The binder covers a largely helical surface of a phage regulatory CII family protein from Ruegeria, where nonpolar side chains lie among charged ones. It is a 65-residue minibinder with two helices. All structures and binding outcomes here are computed, not measured.

Target: MRRGQEFANLVHGLLVTDERGRTAEIANSMGLSYDALYARLRNRVVFSPEEIRSLIAVLPDARIASWLLLGTGFFAAERGALDQPDLDARESLRHSVIRMIVDASEAAAQVEIALSDGRIDHREAAQIQKDILAAERAIATLKAHVKEFETQKS

Starting binder: SRLLREFYALKRRMLRNVERIAELIVRAAEGEDRPPAVAEAERLLDEASRDVRRMERSVRRAARR

Co-folded model of the target and the binder:
Amino acid sequence: MRRGQEFANLVHGLLVTDERGRTAEIANSMGLSYDALYARLRNRVVFSPEEIRSLIAVLPDARIASWLLLGTGFFAAERGALDQPDLDARESLRHSVIRMIVDASEAAAQVEIALSDGRIDHREAAQIQKDILAAERAIATLKAHVKEFETQKS
Amino acid sequence: SRLLREFYALKRRMLRNVERIAELIVRAAEGEDRPPAVAEAERLLDEASRDVRRMERSVRRAARR
């Protein structure tokens, strides 16, 4: 696959799958023309690091950050309520616990389904890896929110 | 079957840890034994992270066959 193609495909898929018309809105927020962003989504131009930072800021989907960190010793975690001083740390904890339960259960279910015939093919492994990355993100996010709660005595 | 046993063991431990973490966080949010509950929740979250990584490696290894 060409350099940058895998990342471009990820971002393109997120924009097409999740919302209508978001590409023009995202381009505007990044300070790019629609055509400039679309060229990057089609991998005619490779995203620069500065453009990736801008993209994450305006399209805060943790899957982008997780893809960038894949194969490293780092995990992505969501900042969420950490930067909102008037939010109750308890509510952030409750939300994160629910997210962790959902994502961990989904990963476990996918593993069980794939193992039902005693083997895991490459397509099944790719889906399981996606679900495992979601569980990793949820765990890391909860860890961040536990630290926030620990520092907020109320 | 060895692969299956490994995955079921990881699945069972992960789900048990998720349940314990939820219980500890509820206890901490209610104010009871907050420092010990937070400390134990953090330890279980680290264990959950290691288990998910172990599961990923096992899946990747299995898929190469």
């Amino acid at each position: 696959m060409r350099r940058g193609q895998e990342f471009a495909n990820l971002v393109h898929g997120l924009l097409v799958t999740d919302e209508r018309g978001r590409t023009a809105e995202i381009a505007n927020s990044m300070g790019l023309s629609y055509d400039a962003l679309y060229a990057r989504l089609r991998n005619r131009v490779v995203f620069s690091p500065e453009e990736i930072r801008s993209l994450i800021a305006v399209l805060p989907d943790a899957r982008i950050a997780s893809w960038l960190l894949l194969g490293t010793g780092f995990f992505a975690a969501e900042r969420g309520a950490l930067d909102q001083p008037d939010l109750d740390a308890r509510e952030s904890l409750r939300h994160s616990v629910i997210r962790m339960i959902v994502d961990a259960s989904e990963a476990a279910a996918q593993v069980e389904i794939a193992l039902s015939d005693g083997r895991i093919d490459h397509r099944e492994a790719a889906q399981i890896q996606k679900d495992i990355l979601a569980a990793e993100r949820a765990i890391a996010t909860l860890k961040a929110h536990v630290k926030e709660f620990e520092t907020q005595k109320s | 079957s060895r692969l299956l046993r490994e995955f079921y063991a990881l699945k069972r431990r992960m789900l048990r840890n998720v349940e314990r973490i939820a219980e500890l966080i509820v206890r901490a949010a209610e104010g009871e034994d907050r420092p010990p509950a937070v400390a134990e929740a953090e330890r279980l979250l680290d264990e959950a992270s290691r288990d998910v990584r172990r599961m990923e490696r096992s899946v990747r290894r299995a898929a190469r066959r």

Each design makes substitutions in the reference, the best binder so far, which is initially the starting sequence.

In silico, M14Q+I21V has far lower affinity than the reference. In the reference, binder Met14 rests against target Ala104 and binder Ile21 against target Met100. The variant cannot be placed reliably, so it is unclear whether added polarity, lost bulk or both are responsible.

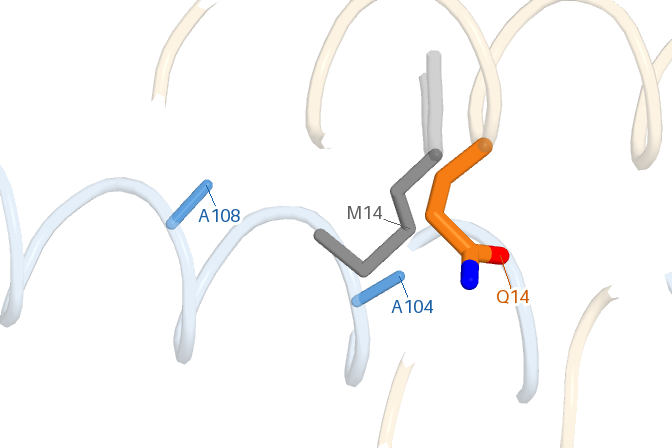
M14Q near target Ala104 and Ala108, with the old side chain in gray, the new one in orange and target residues in blue. In every panel, a dashed line is a polar contact in that particular model; the description keeps to bonds found in a majority of the models.

L3Q+L45V is predicted to associate much less readily than the reference. Binder Leu3 only grazes target Leu115, whereas binder Leu45 lies against target Leu142 and Lys143. No dependable pose emerges, but shortening the more engaged leucine is a plausible cause.

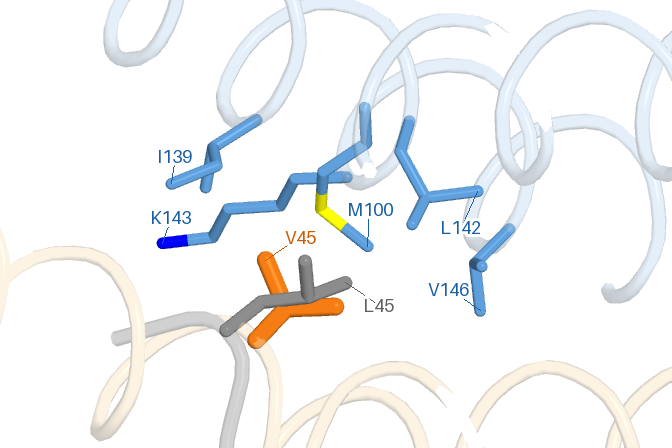
L45V with target Met100, Ile139, Leu142, Lys143 and Val146.

With Y8N+V38W, computed target engagement is reduced. Binder Asn8 loses the tyrosine's packing on target Glu112. Binder Trp38 adds target Val146 to the valine's contacts with Phe149 and Glu150, but nearby binder Arg34 loses its hydrogen bonds to the target backbone, perhaps displaced by the large ring.

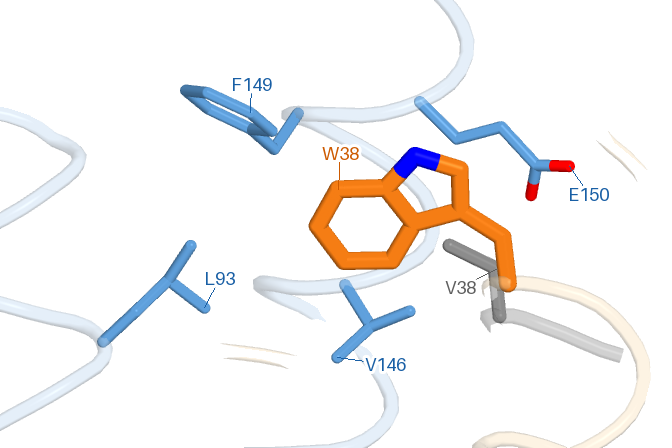
V38W with target Leu93, Val146, Phe149 and Glu150.

As modeled, K11R+E56D impairs binding. Binder Arg11 preserves the lysine's packing on target Ala108 and salt bridge to Glu112. The shorter binder Asp56 still touches target Ile132 and escapes a like-charge approach to Glu136, but loses the hydrogen bond to Gln129. Neither substitution is isolated.

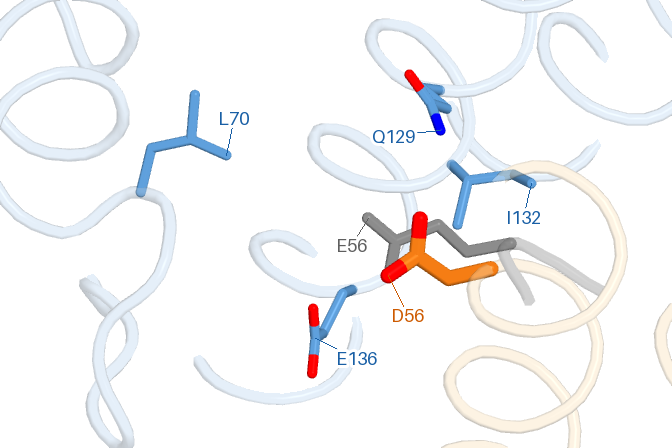
E56D with target Leu70, Gln129, Ile132 and Glu136.

V52M appears favorable to predicted binding and becomes the reference. Binder Val52 meets only target Glu136, while methionine also reaches Ala104 and Ala135. Its long, flexible side chain probably fills space left by these small alanines. Binder Leu45 gains target Ile139, although binder Lys11 loses target Ala108.

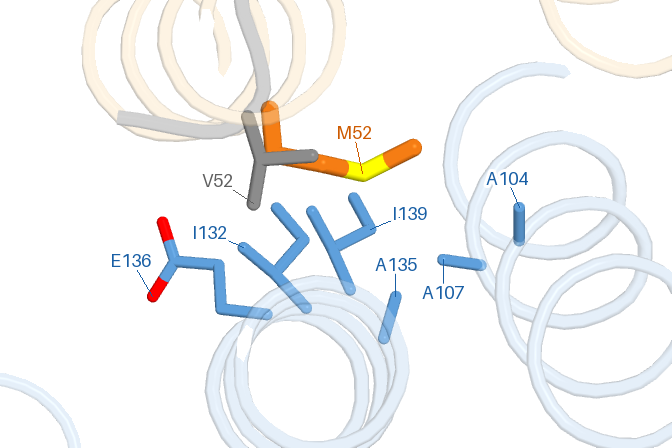
V52M with target Ala104, Ala107, Ile132, Ala135, Glu136 and Ile139.

The computed affinity of I25V+A63V improves on the reference, and both substitutions are carried forward. Binder Val25 keeps target Leu93 and Val97 but gives up Leu142 and Val146. Binder Val63, like the alanine, touches target Ile120 and may cover it better. The contacts alone do not explain the gain.

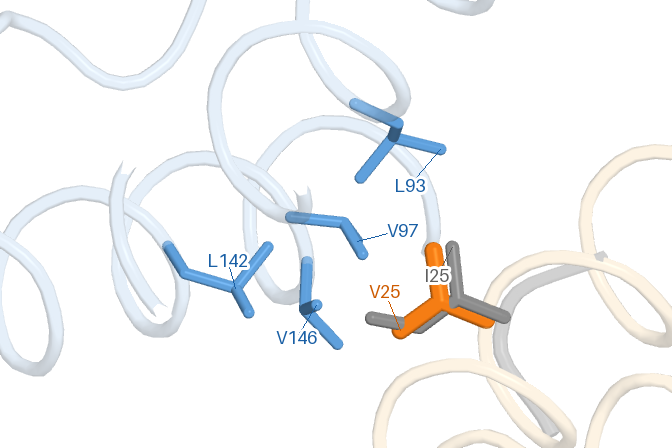
I25V with target Leu93, Val97, Leu142 and Val146.

D46K+A62L is expected to associate far less readily than the reference. Charge reversal at binder position 46 removes the salt bridge to target Lys143 and plausibly introduces repulsion. Binder Leu62 keeps target Ile120, adding a backbone hydrogen bond to it and packing on Leu115, yet binder Phe7 and Tyr8 lose contacts with target Glu112.

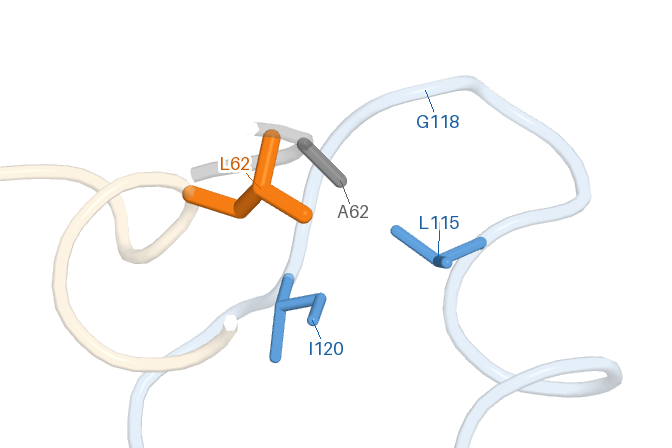
A62L with target Leu115, Gly118 and Ile120.

For A29G+V63A, modeled engagement falls sharply. Binder Gly29 makes a backbone hydrogen bond to target Arg90, which the alanine only brushes, but glycine may loosen the end of the first helix. Binder positions 62 and 63 both lose their packing on target Ile120, so either end of the interface could contribute.

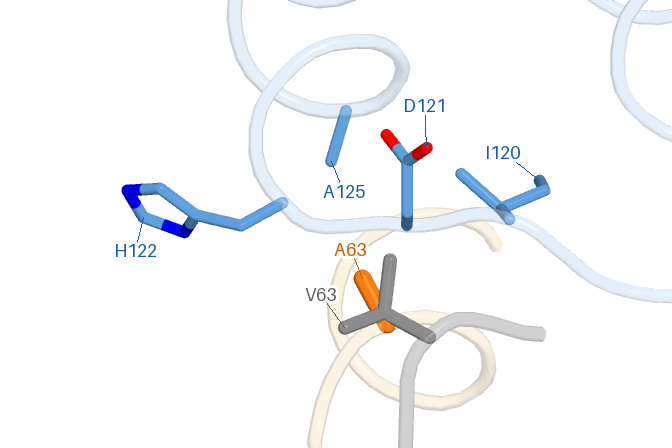
V63A with target Ile120, Asp121, His122 and Ala125.

F7W+V38Y leaves predicted binding about the same, and the reference stands. Binder Trp7 covers the same target residues as phenylalanine: Ala108, Val111, Glu112 and Leu115. Binder Tyr38 trades target Val146 for Phe149, while binder Tyr8 loses target Glu112. The larger rings seem to fit without net benefit.

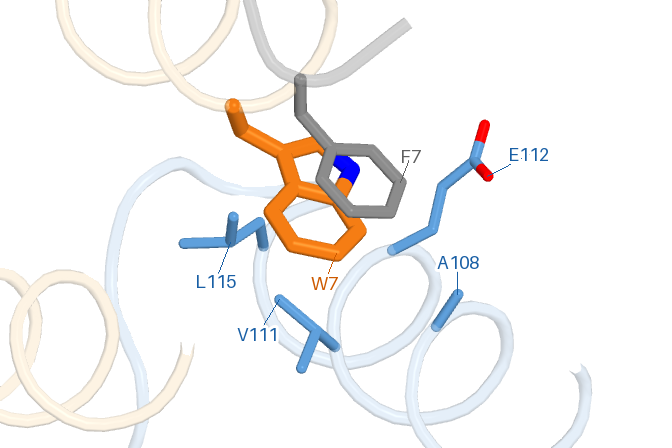
F7W with target Ala108, Val111, Glu112 and Leu115.

S49A+M52N is strongly unfavorable to computed binding. Binder Ala49 touches target Phe75, replacing a barely engaged serine. Binder Asn52 hydrogen bonds to the backbone of target Ile132 but abandons the methionine's packing on Ala135 and Glu136, and binder Leu45 loses target Ile139. A short polar group probably substitutes poorly for this nonpolar cover.

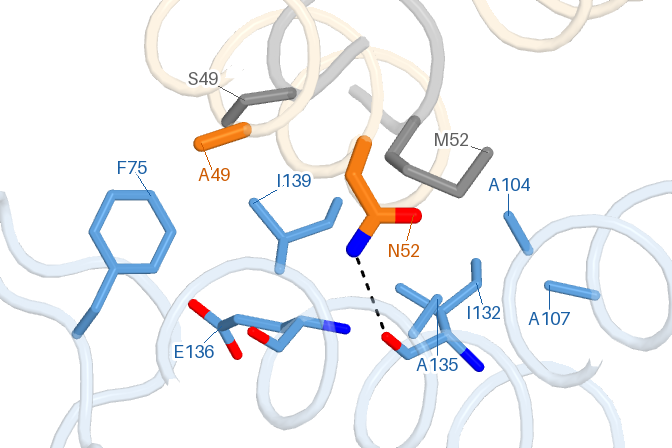
M52N and S49A with target Phe75, Ala104, Ala107, Ile132, Ala135, Glu136 and Ile139.

In silico, the affinity of E56N is on par with the reference, which is retained. At binder position 56, both side chains simply rest on target Ile132, suggesting that the negative charge is dispensable.

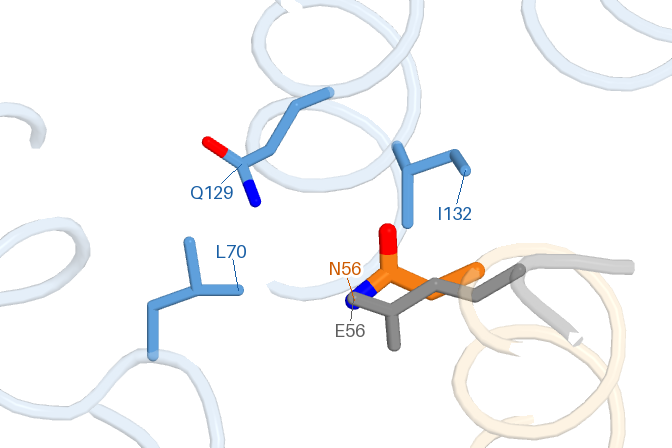
E56N with target Leu70, Gln129 and Ile132.

L3S+V63K is predicted to associate less readily than the reference. Binder Ser3 remains as marginal to target Leu115 as the leucine. Binder Lys63 shifts from target Ile120 to Ala125, and binder Ala62 also loses Ile120. A long, charged side chain may suit this nonpolar spot poorly.

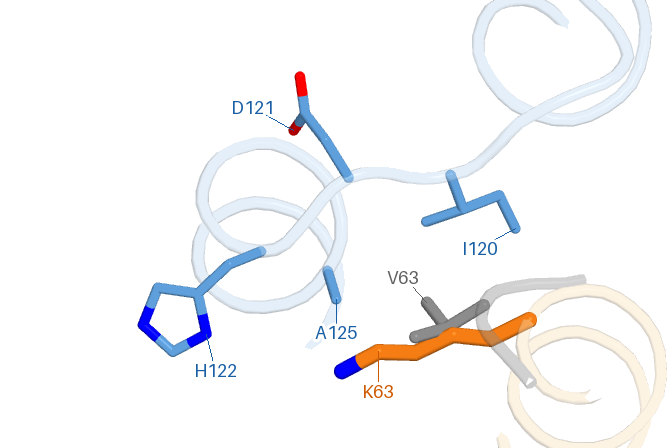
V63K with target Ile120, Asp121, His122 and Ala125.

With L45V alone, computed engagement is greatly reduced. Binder Val45 keeps target Leu142 and Lys143 but no longer reaches Ile139. Valine is shorter than leucine and less suited to helices, and either property could matter. This substitution may also account for the earlier L3Q+L45V result.

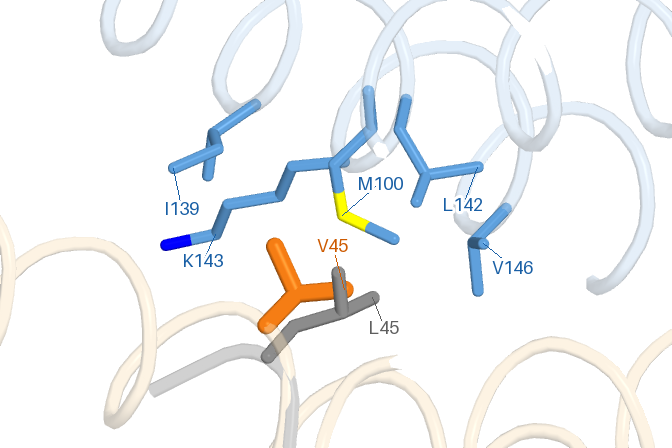
L45V with target Met100, Ile139, Leu142, Lys143 and Val146.

As modeled, A29L+L45K severely impairs binding. No reliable pose is obtained. The substitutions add bulk where binder Ala29 skims target Arg90, Leu93 and Phe149, and a positive charge where binder Leu45 meets target Ile139, Leu142 and Lys143. Crowding and charge burial are both possible causes.

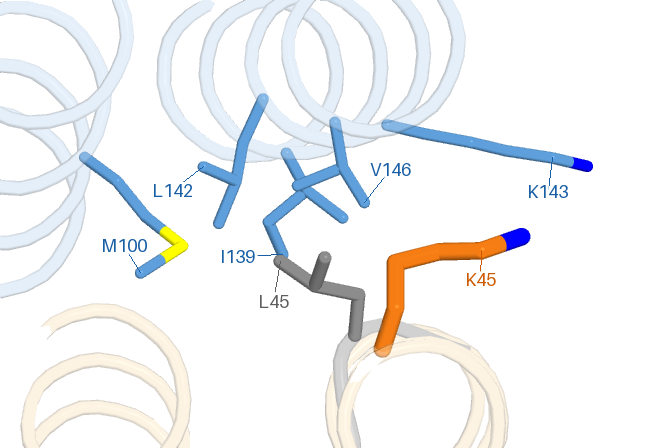
L45K with target Met100, Ile139, Leu142, Lys143 and Val146.

L15Y+V63S seems inconsequential for predicted binding and is not adopted. Binder Tyr15 settles against target Ser105, which leucine hardly reaches, and binder Ser63 keeps target Ile120. Elsewhere, binder Arg53 gains a salt bridge to target Glu136 while binder Ala62 loses target Ile120, so gains and losses may cancel.

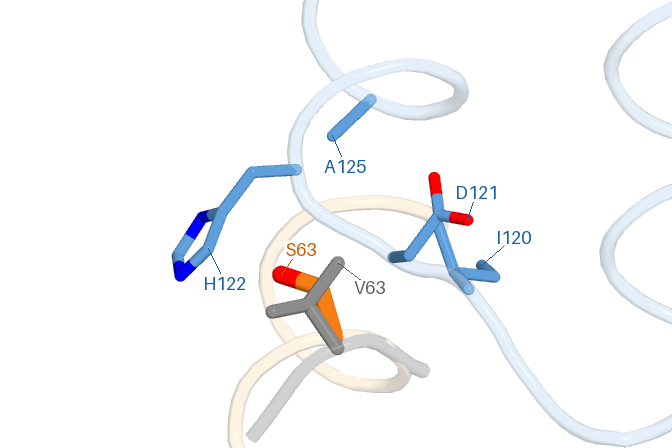
V63S with target Ile120, Asp121, His122 and Ala125.

The computed affinity of A62G+R64Q exceeds that of the reference, which it replaces. Binder Gly62 exchanges the alanine's packing on target Ile120 for a hydrogen bond between their backbones. Binder position 64 has no stable target contact before or after, but binder Arg65 now hydrogen bonds to the backbone of target Leu115 and Gly118. Glycine may let the binder's tail settle against this target loop, although its effect is not isolated.

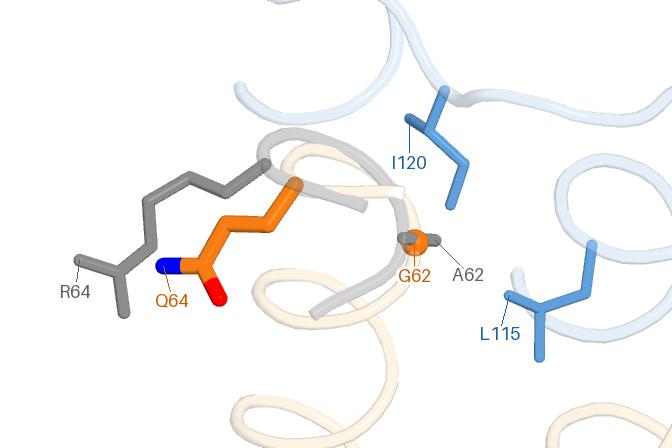
A62G and R64Q with target Leu115 and Ile120.

F7H+S49D is expected to associate about as readily as the reference, which stays unchanged. Binder His7 preserves the phenylalanine's contacts and hydrogen bonds to the backbone of target Ala108. Binder Asp49, replacing the lightly engaged serine, forms a salt bridge to target Lys143. The cost of shedding water may offset these polar gains.

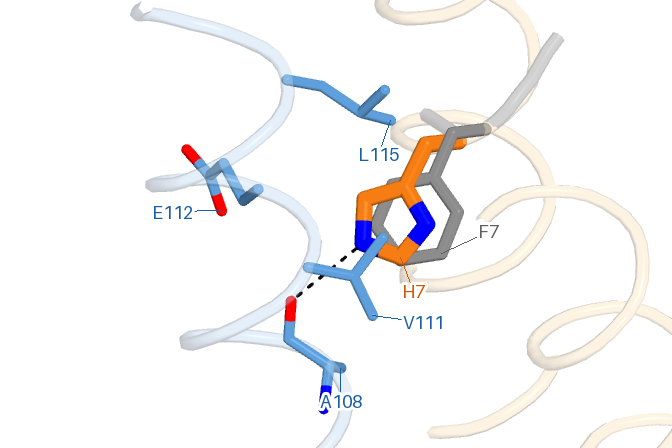
F7H with target Ala108, Val111, Glu112 and Leu115.

For L45Q+A48M, modeled engagement drops steeply. Binder Gln45 touches the same target residues as leucine, and binder Met48 adds target Met100 to the alanine's contact with Ile139. However, binder Arg34 and Gly62 lose hydrogen bonds to the target backbone. An amide on a nonpolar patch, or crowding by methionine, could unsettle the fit.

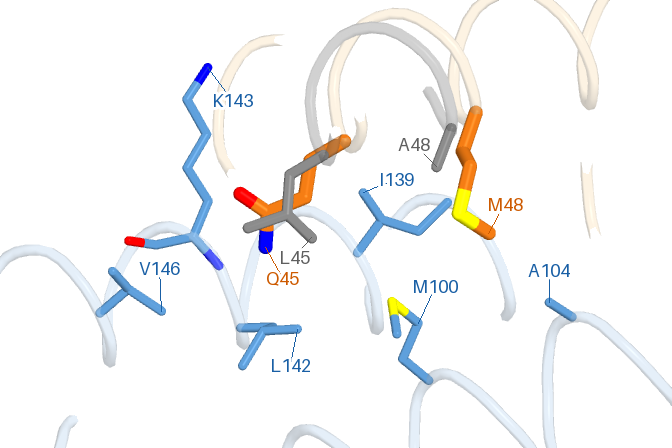
L45Q and A48M with target Met100, Ala104, Ile139, Leu142, Lys143 and Val146.

A29P greatly weakens predicted binding. Binder Pro29 loses the alanine's backbone hydrogen bond to target Arg90, and distant binder Gly62 loses its bond to target Ile120. Proline probably distorts the end of the first helix and shifts the binder.

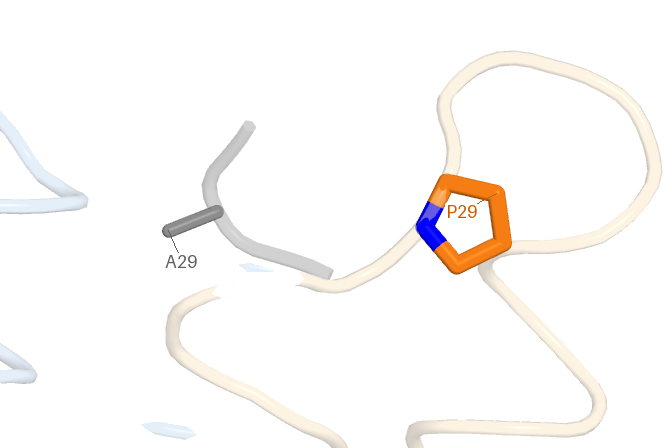
A29P, with the old binder laid onto the new pose and no target residue close enough to draw.

The best design overall is I25V+V52M+A62G+A63V+R64Q, which has a confidently modeled interface and is predicted to bind far better than the starting sequence.

Final binder: SRLLREFYALKRRMLRNVERIAELVVRAAEGEDRPPAVAEAERLLDEASRDMRRMERSVRRGVQR

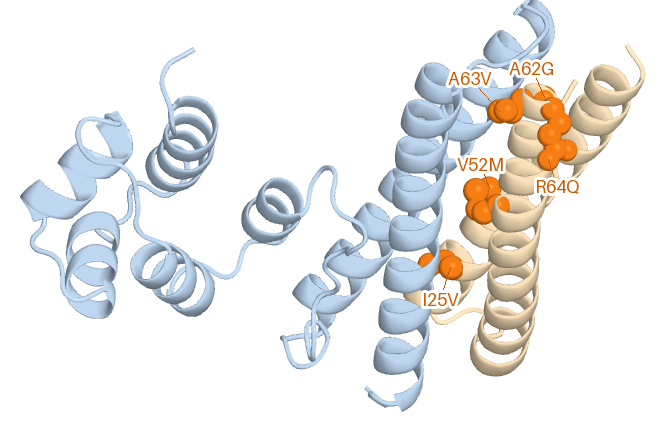
The final complex, with the target in pale blue, the binder in pale orange and side chains that differ from the start as orange spheres.

The predictions favor a nonpolar center, with binder Leu45 on target Ile139, Leu142 and Lys143, and binder Met52 on target Ala135 and Glu136. Every design with a shorter or more polar residue at either position fares much worse. Along the first helix, the favored binder keeps a ring at position 7 over target Val111 and Leu115, and nonpolar Met14, Ile21 and Val25 against target Ala104, Met100 and Val97, respectively. At the margins, it pairs binder Tyr8 and Lys11 with target Glu112, and binder Asp46 with target Lys143.

At one end, the models prefer alanine at binder position 29, beside target Arg90. At the other, they favor binder Gly62 and a compact residue at 63 by target Ile120, with binder Arg65 bonding to the neighboring target backbone. They argue against proline at binder position 29 and, less conclusively because the substitutions come in pairs, against glycine or leucine there and lysine at 46 or 63. Added contacts alone do not ensure better predicted binding.